Designing a minibinder against a PadR family transcriptional regulator

How can a small helical protein hold on to a surface that mixes charges, aromatic rings and exposed backbone? Charged groups need partners to replace the water they lose, while oily patches need covering. That problem arises here for a 70-residue minibinder whose target is a PadR family transcriptional regulator from an unclassified Haloarcula. All structures and binding effects described here are computed, not measured.

Target sequence, possibly one domain of the protein: MPSQRELLLMLFEESEQHKIEGRTRLQKLVFLVQQLWDQSDSEVFNFEPYDYGPFSADILHELDHMEEDGLIEEQVTRLPKGKKYTYTLTDQGEQYLSETSDVSDGEIGSVVQRVISQFDSMPISRLLEYVYNKFPDYTVNSKL

Starting binder: SLFDNPNSDDYGDLKEEFERVTGSLNLSIMDRIRYFREAKGLSARTFADIAMILARAYGLTEADYFEILQ

Computed backbone of the complex, before any changes:
């Protein structure tokens, strides 16, 4: 079982240019890894049904800690109607992951690779379409 | 209310896509949101959530949101 930090670092390492654009994308990618890694009896992040699909506040808290420790960099892009957050793995973060003992069952790395390969290139609207239709129990707006 | 979500800033990538797809259209915000559904082929379930995010971002009322869903 990877730690919360290890799971996030694996996602960043597998992503194109070691970069994930958008908190919504990151949330859904982590969710998909946990759902598709069907053999775990424990969740790394606790996801709850939310207005806009599955959400875990602990992801955001861990990202803050990882940035404070220099393992990732956060960039904020201002938009006409809000902000976009982009996260990039640092050399320190890559080294941290390479030095952490592998306590996972070995399958989680393959799942992370598959999730990134299949979903990270999707426009966010298509990613949300997949998640909301595949996992309807995680949406609370279903009665609209 | 559905419009009191504290995580509204977490959808910047969606807002960016919306502007890229609809920003050059000479349409109202409500019509741009309707257009976005058709352009992306969104199911009713997904559209209900995406339209809520966009309605909040563009300062639409809850009544406007429910009209979009009609």
């Amino acid at each position: 079982m990877p730690s919360q930090r290890e799971l996030l670092l694996m996602l960043f390492e597998e992503s194109e240019q070691h970069k994930i654009e958008g908190r919504t994308r990151l949330q859904k990618l982590v969710f998909l890894v946990q759902q598709l890694w069907d053999q775990s009896d424990s969740e790394v992040f606790n996801f709850e049904p939310y207005d806009y699909g599955p959400f875990s506040a602990d992801i955001l808290h861990e990202l803050d800690h990882m940035e404070e420790d220099g393992l990732i960099e956060e960039q904020v892009t201002r938009l006409p109607k809000g902000k976009k957050y982009t996260y990039t793995l640092t050399d320190q973060g890559e080294q941290y992951l390479s030095e952490t003992s592998d306590v996972s069952d070995g399958e989680i790395g393959s799942v992370v690779q598959r999730v990134i390969s299949q979903f990270d290139s999707m426009p966010i609207s298509r990613l949300l379409e997949y998640v909301y239709n595949k996992f309807p129990d995680y949406t609370v707006n279903s009665k609209l | 209310s559905l419009f009191d979500n504290p995580n509204s800033d977490d959808y910047g990538d969606l807002k960016e896509e919306f502007e890229r797809v609809t920003g050059s259209l000479n349409l109202s915000i409500m019509d741009r949101i309707r257009y976005f559904r058709e352009a992306k082929g969104l199911s009713a379930r997904t559209f209900a959530d995406i339209a809520m995010i966009l309605a909040r971002a563009y300062g639409l009322t809850e009544a406007d949101y429910f009209e979009i869903l009609q």

Every swap is in the binder. Each variant is made from and compared with the incumbent, the best design so far.

1. What comes of changing arginine 45 to histidine, isoleucine 50 to methionine and tyrosine 65 to threonine? Predicted binding is weaker. In helix 3, His45 trades packing on target Tyr132 for a hydrogen bond to the target's Ser142 backbone, and Met50 spreads from target Leu128 onto Ser125 and Glu129. Position 65 hardly participates. Binder Ser43 and Arg56 lose hydrogen bonds, so the new contacts may not repay the disturbance.

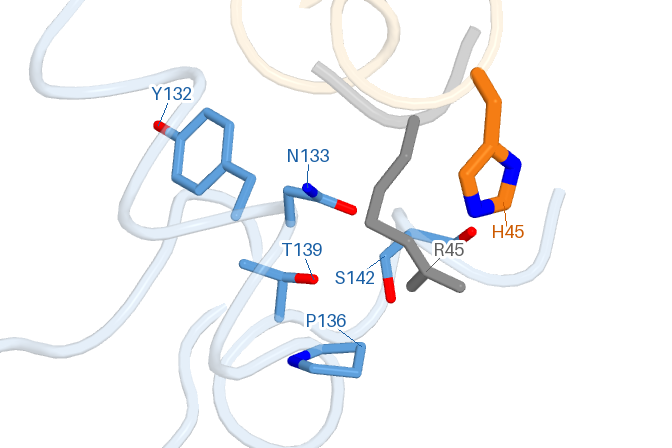
Arginine 45 to histidine near target Tyr132 and Ser142, with the old side chain gray, the new one orange and target residues blue. Throughout, dashed lines are the polar contacts of just the one model drawn; the text follows the consensus of the predictions, so the two can differ.

2. How does the binder fare with proline 6 to tryptophan, glutamate 17 to isoleucine and isoleucine 50 to serine? It scores far below the incumbent, with no reliable placement on the target. Glu17, in helix 1, had hydrogen-bonded to the backbone of target Ile124 and Ser125, which an isoleucine side chain cannot do. Serine also offers target Leu128 little to pack against. Either loss could matter; binder Pro6 had no lasting contact.

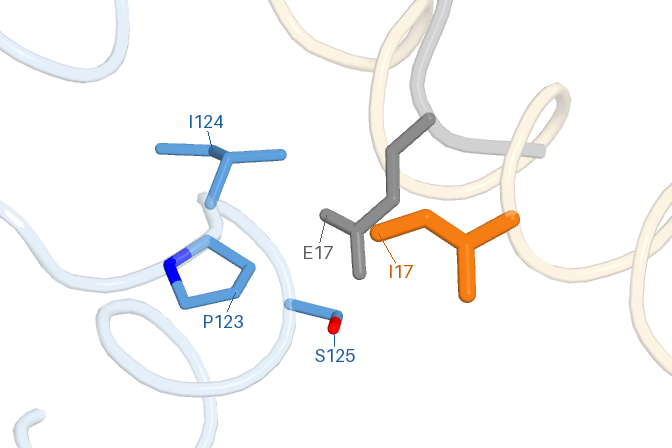
Glutamate 17 to isoleucine beside target Pro123, Ile124 and Ser125.

3. What about aspartate 13 to threonine, phenylalanine 36 to glutamine and isoleucine 50 to arginine? The modelled interaction gets much weaker, and its geometry is uncertain. Asp13 had bonded to the backbone of target Arg25, while Phe36 and Ile50 rested on target Ser125 and Leu128. Making two hydrophobic residues polar may damage both the interface and the binder's fold.

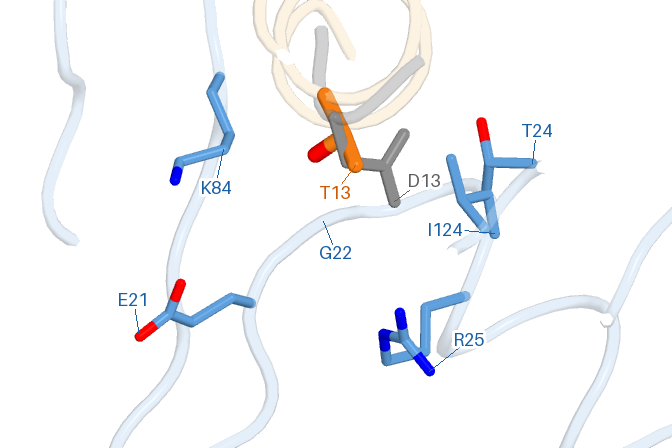
Aspartate 13 to threonine, overlaid on the earlier pose, near target Gly22, Arg25 and Ile124.

4. Where do aspartate 9 to glutamate, tyrosine 11 to aspartate and methionine 52 to arginine lead? Predicted binding is stronger, and this variant becomes the incumbent. Loop residue Asp9 only grazed the target, but the longer Glu9 forms a salt bridge with target Lys28, hydrogen-bonds to Thr24 and packs against Tyr52 and Phe55. Asp11 gives up the tyrosine's packing, and binder Arg52 leaves target Tyr52 for the Asp51 backbone. Extra reach at position 9 is a plausible cause, though no swap is isolated.

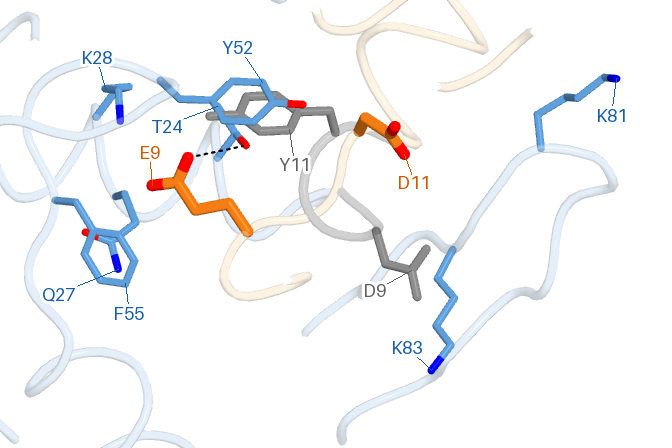
Aspartate 9 to glutamate and tyrosine 11 to aspartate near target Thr24, Lys28, Tyr52 and Phe55, with the old binder overlaid on the new pose.

5. What follows from aspartate 10 to arginine, glutamate 17 to glutamine and alanine 48 to phenylalanine? The variant is far inferior by the score and has no dependable pose. Loop residue Asp10 had nestled among target Gly22, Arg23, Lys84 and Tyr85, a basic setting that probably disfavors arginine. Gln17 keeps glutamate's shape but loses its charge, and binder Ala48 was peripheral.

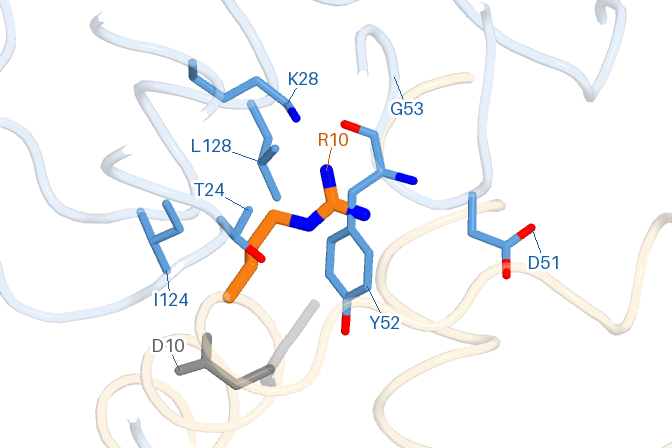
Aspartate 10 to arginine, overlaid on the earlier pose, near target Thr24, Lys28 and Tyr52.

6. How do proline 6 to alanine, glutamate 9 to aspartate and alanine 57 to lysine affect the design? Predicted binding is much weaker, with no trustworthy arrangement of the pair. Shortening Glu9 may break its bridge to target Lys28, but the starting binder also had Asp9, so that is probably not the whole story. Lys57 adds positive charge where alanine brushed target Lys81.

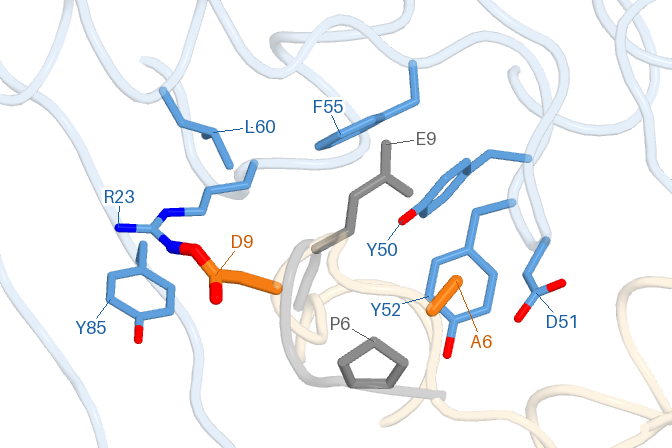
Glutamate 9 to aspartate and proline 6 to alanine, with target Arg23, Tyr52 and Phe55.

7. What is the effect of asparagine 7 to serine with arginine 45 to glutamine? The modelled interaction gets weaker. Loop residue Ser7 gains a contact with target Asp51, while binder Arg52 stops packing there. Gln45 bonds to target Thr139 but abandons Tyr132 and Pro136, suggesting that arginine's long side chain covers that ring better.

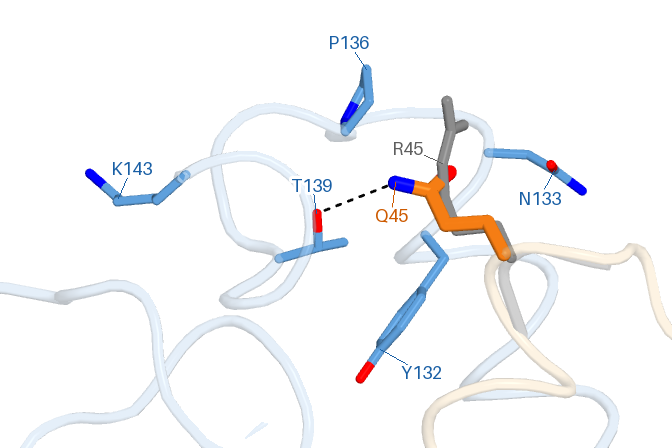
Arginine 45 to glutamine among target Tyr132, Pro136 and Thr139.

8. And aspartate 10 to serine, aspartate 13 to asparagine and glycine 41 to phenylalanine? This variant scores far below the incumbent and cannot be placed with confidence. Two negative charges vanish from a basic patch, including the one with which Asp13 bridged target Arg25. A bulky ring might also strain the binder's loop at Gly41, which only skimmed target Glu129.

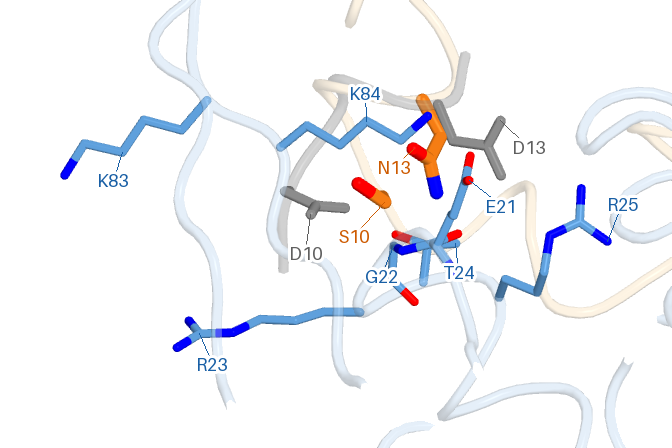
Aspartate 10 to serine and aspartate 13 to asparagine, overlaid on the earlier pose, near target Arg23, Arg25 and Lys84.

9. What happens with aspartate 10 to glycine and glutamate 17 to lysine? Predicted binding is far weaker, and no clear pose emerges. Glycine has no side chain to replace Asp10's bonds to the backbone of target Arg23 and Tyr85. Glu17 had met the start of a target helix at Ile124 and Ser125, where exposed backbone NH groups should favor a carboxylate over lysine.

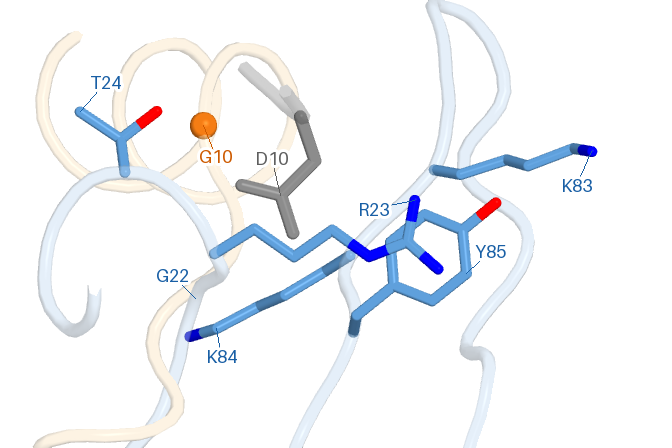
Aspartate 10 to glycine, overlaid on the earlier pose, beside target Arg23, Thr24 and Tyr85.

10. How does serine 24 to glycine with alanine 57 to lysine compare? It is far inferior by the score. Binder position 24 has no steady contact either way, while Lys57, in helix 3, now presses against target Lys81. Binder Glu9 and Glu17 each lose a hydrogen bond. Repulsion between the lysines could be responsible, as could a looser loop around the glycine.

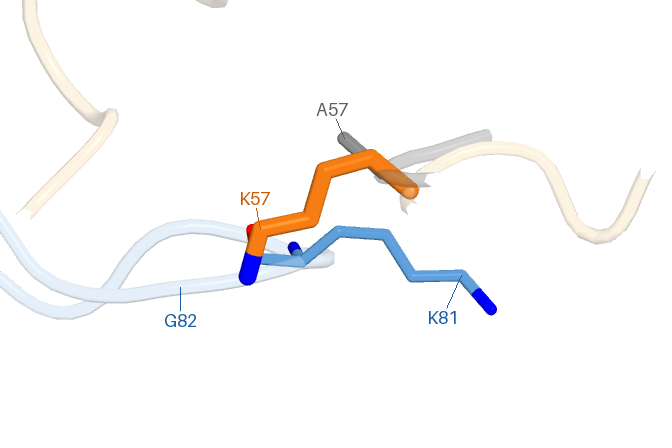
Alanine 57 to lysine next to target Lys81 and Gly82.

11. What results from proline 6 to asparagine, glutamate 16 to aspartate and glutamate 17 to threonine? The modelled interaction gets far weaker, leaving the pose unresolved. Glu16 had a salt bridge to target Lys84, and Glu17 its bonds to Ile124 and Ser125. Both replacements are shorter, and threonine is also uncharged, so it probably cannot reproduce that network.

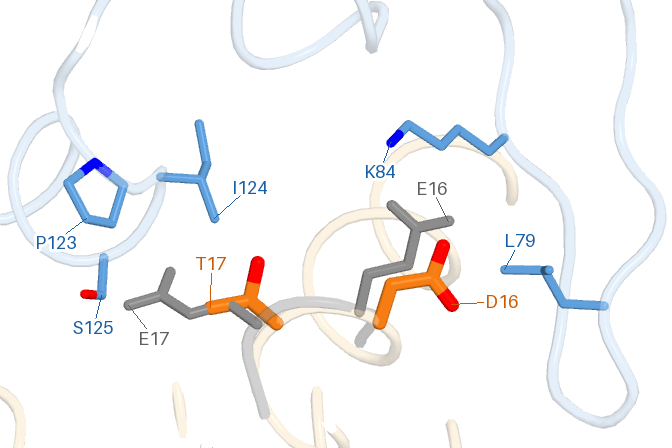
Glutamate 17 to threonine and glutamate 16 to aspartate, overlaid on the earlier pose, near target Lys84, Ile124 and Ser125.

12. What do lysine 15 to serine, lysine 40 to arginine and aspartate 49 to serine do? The variant scores above the incumbent and replaces it. In helix 2, Arg40 shifts from target Ser125 to Pro123, and the backbones of binder Arg40 and Gly41 now bond to target Arg126. Ser15 largely withdraws from target Lys81, while Ser49 keeps packing on Tyr132 without aspartate's hydrogen bond. The new bonds and one fewer lysine beside target Lys81 may outweigh the losses, which include binder Glu9's salt bridge.

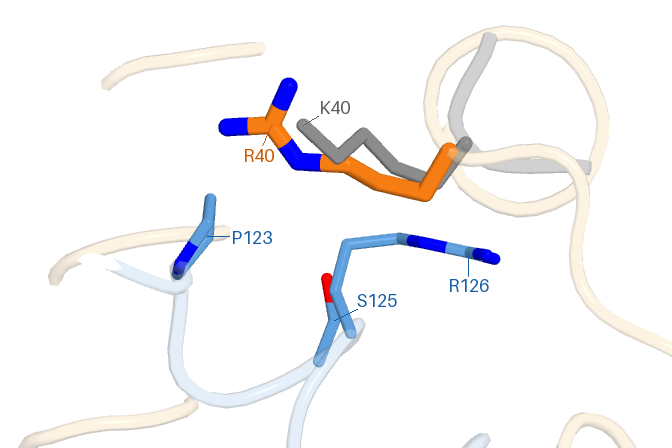
Lysine 40 to arginine beside target Pro123, Ser125 and Arg126.

13. What of leucine 14 to glutamine, glutamate 17 to arginine and tyrosine 58 to asparagine? Predicted binding is much weaker, without a convincing pose. Leu14 had covered target Ile124 and Ser125, and Tyr58 had leaned on target Lys81. Both become polar amides, while Arg17 reverses the charge facing the target's backbone. Any of the three could contribute.

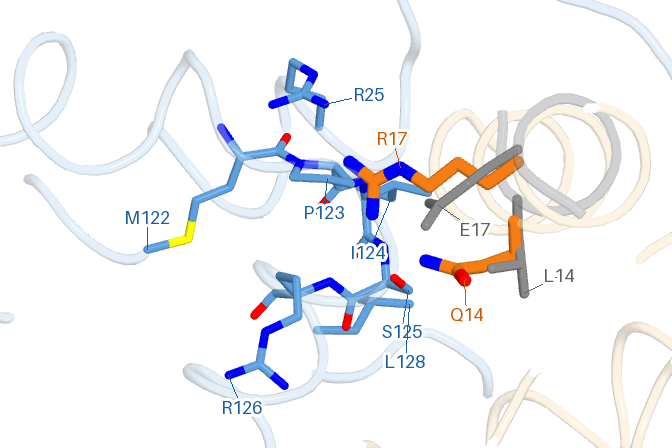
Glutamate 17 to arginine and leucine 14 to glutamine, overlaid on the earlier pose, near target Pro123, Ile124 and Ser125.

14. How does the design respond to alanine 57 to leucine and phenylalanine 66 to glutamate? It is superior by the score, making it the new incumbent. Leu57 only brushes target Lys81, as alanine did, and Glu66, in helix 4, gives up packing on target Leu144. These contacts do not explain the gain. The pose shifts, however, bringing binder Glu9 onto target Tyr52 and restoring binder Asp10's bond to the target's Arg23 backbone, so the benefit may be indirect.

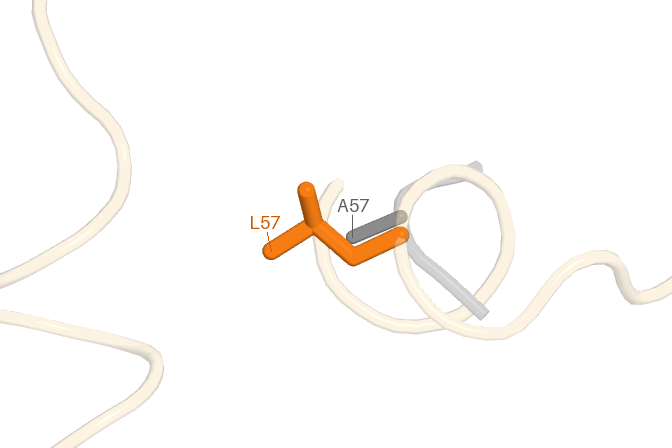
Alanine 57 to leucine, with no target residue near enough to draw.

15. Where do aspartate 4 to glutamate, aspartate 11 to asparagine and isoleucine 53 to arginine leave the binder? The modelled interaction gets weaker. Position 4 loses only a glancing contact, and Arg53 still packs on target Tyr52. But Asn11 leaves that tyrosine for a backbone bond with target Lys83, and binder Glu9 and Leu14 also lose touch with the ring. Thinner coverage of it may explain the decline.

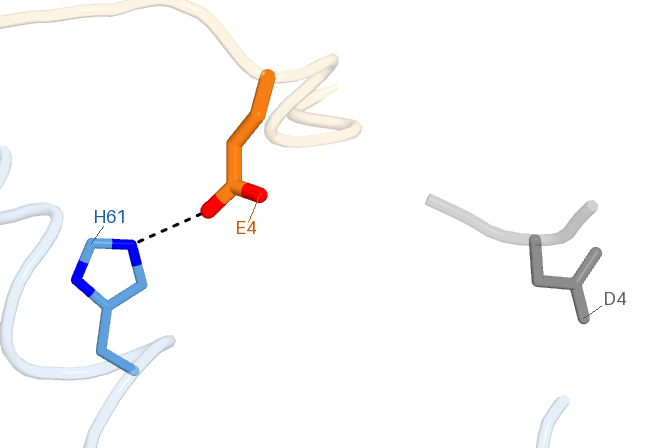
Aspartate 4 to glutamate near target His61, with the old binder overlaid on the new pose.

16. What is the outcome of glutamate 16 to arginine with arginine 45 to valine? The variant scores below the incumbent. Arg16 still packs on target Leu79 but puts a like charge beside Lys84 in place of a salt bridge. Val45 hardly reaches target Tyr132 and loses arginine's hydrogen bond to Asn133. Both changes look costly, although binder Asp13 takes over the bridge to target Lys84.

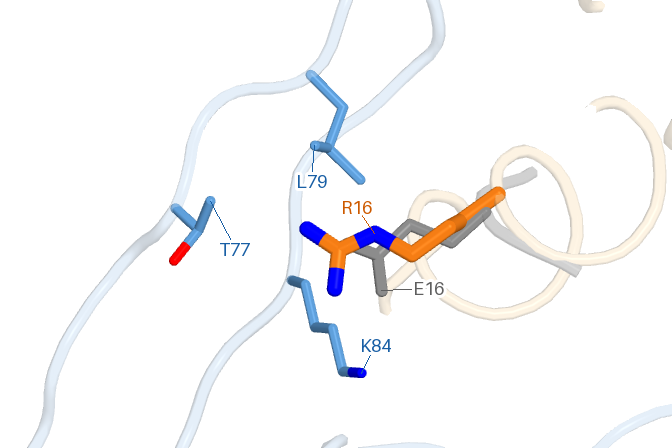
Glutamate 16 to arginine beside target Leu79 and Lys84.

17. What does glutamate 16 to aspartate bring alongside leucine 42 to alanine? Predicted binding is far weaker. Asp16 keeps both the packing on target Leu79 and the bridge to Lys84. Loop residue Ala42, however, loses leucine's contact with target Ser125, and neighboring Gly41 lets go of target Arg126. This points toward the lost leucine, though the shorter acid may also displace helix 1.

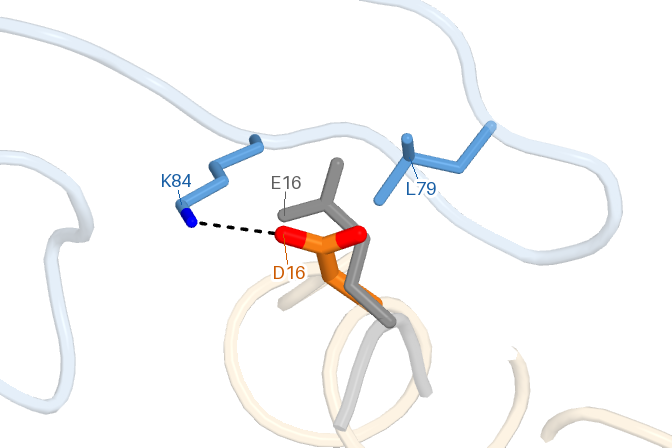
Glutamate 16 to aspartate beside target Leu79 and Lys84.

The best design overall is variant 14, which also carries the swaps of variants 4 and 12. It scores far above the starting binder, and its interface is predicted with confidence.

Final binder: SLFDNPNSEDDGDLSEEFERVTGSLNLSIMDRIRYFREARGLSARTFASIARILARLYGLTEADYEEILQ

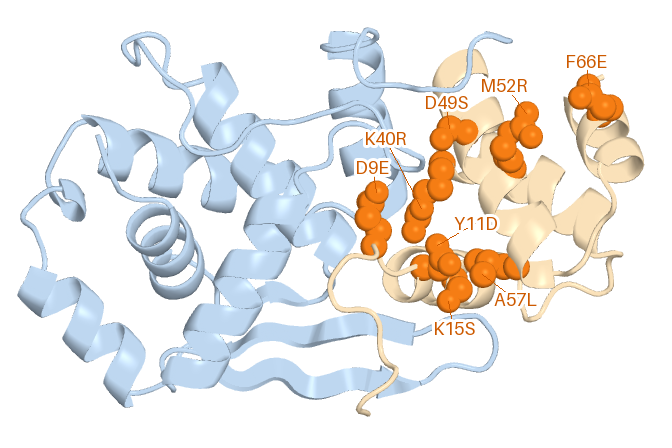
The whole final complex, with the target pale blue, the binder pale orange and side chains that differ from the start as orange spheres.

What, then, does this target want? Since swaps always came in groups, each preference is an inference. The predictions favor an acidic stretch on the binder: Glu9 reaching target Lys28, Asp10 bonding around Arg23 and Thr24, Asp13 bridging Arg25, Glu16 bridging Lys84, and Glu17 meeting the backbone of Ile124 and Ser125. Every variant that replaced binder Asp10, Asp13 or Glu17 scored far lower.

They also favor hydrophobic support from binder Leu14, Phe36, Leu42 and Ile50 over target Ile124, Ser125 and Leu128, with binder Asp11 and Ile53 against target Tyr52. Binder Arg45 suits target Tyr132, while binder Arg40, Gly41 and Ser43 supply hydrogen bonds to target Arg126 and Glu129. The predictions argue against neutralizing or reversing the acids, shrinking the hydrophobic supports or making them polar, and placing positive charge beside target Lys81 or Lys84.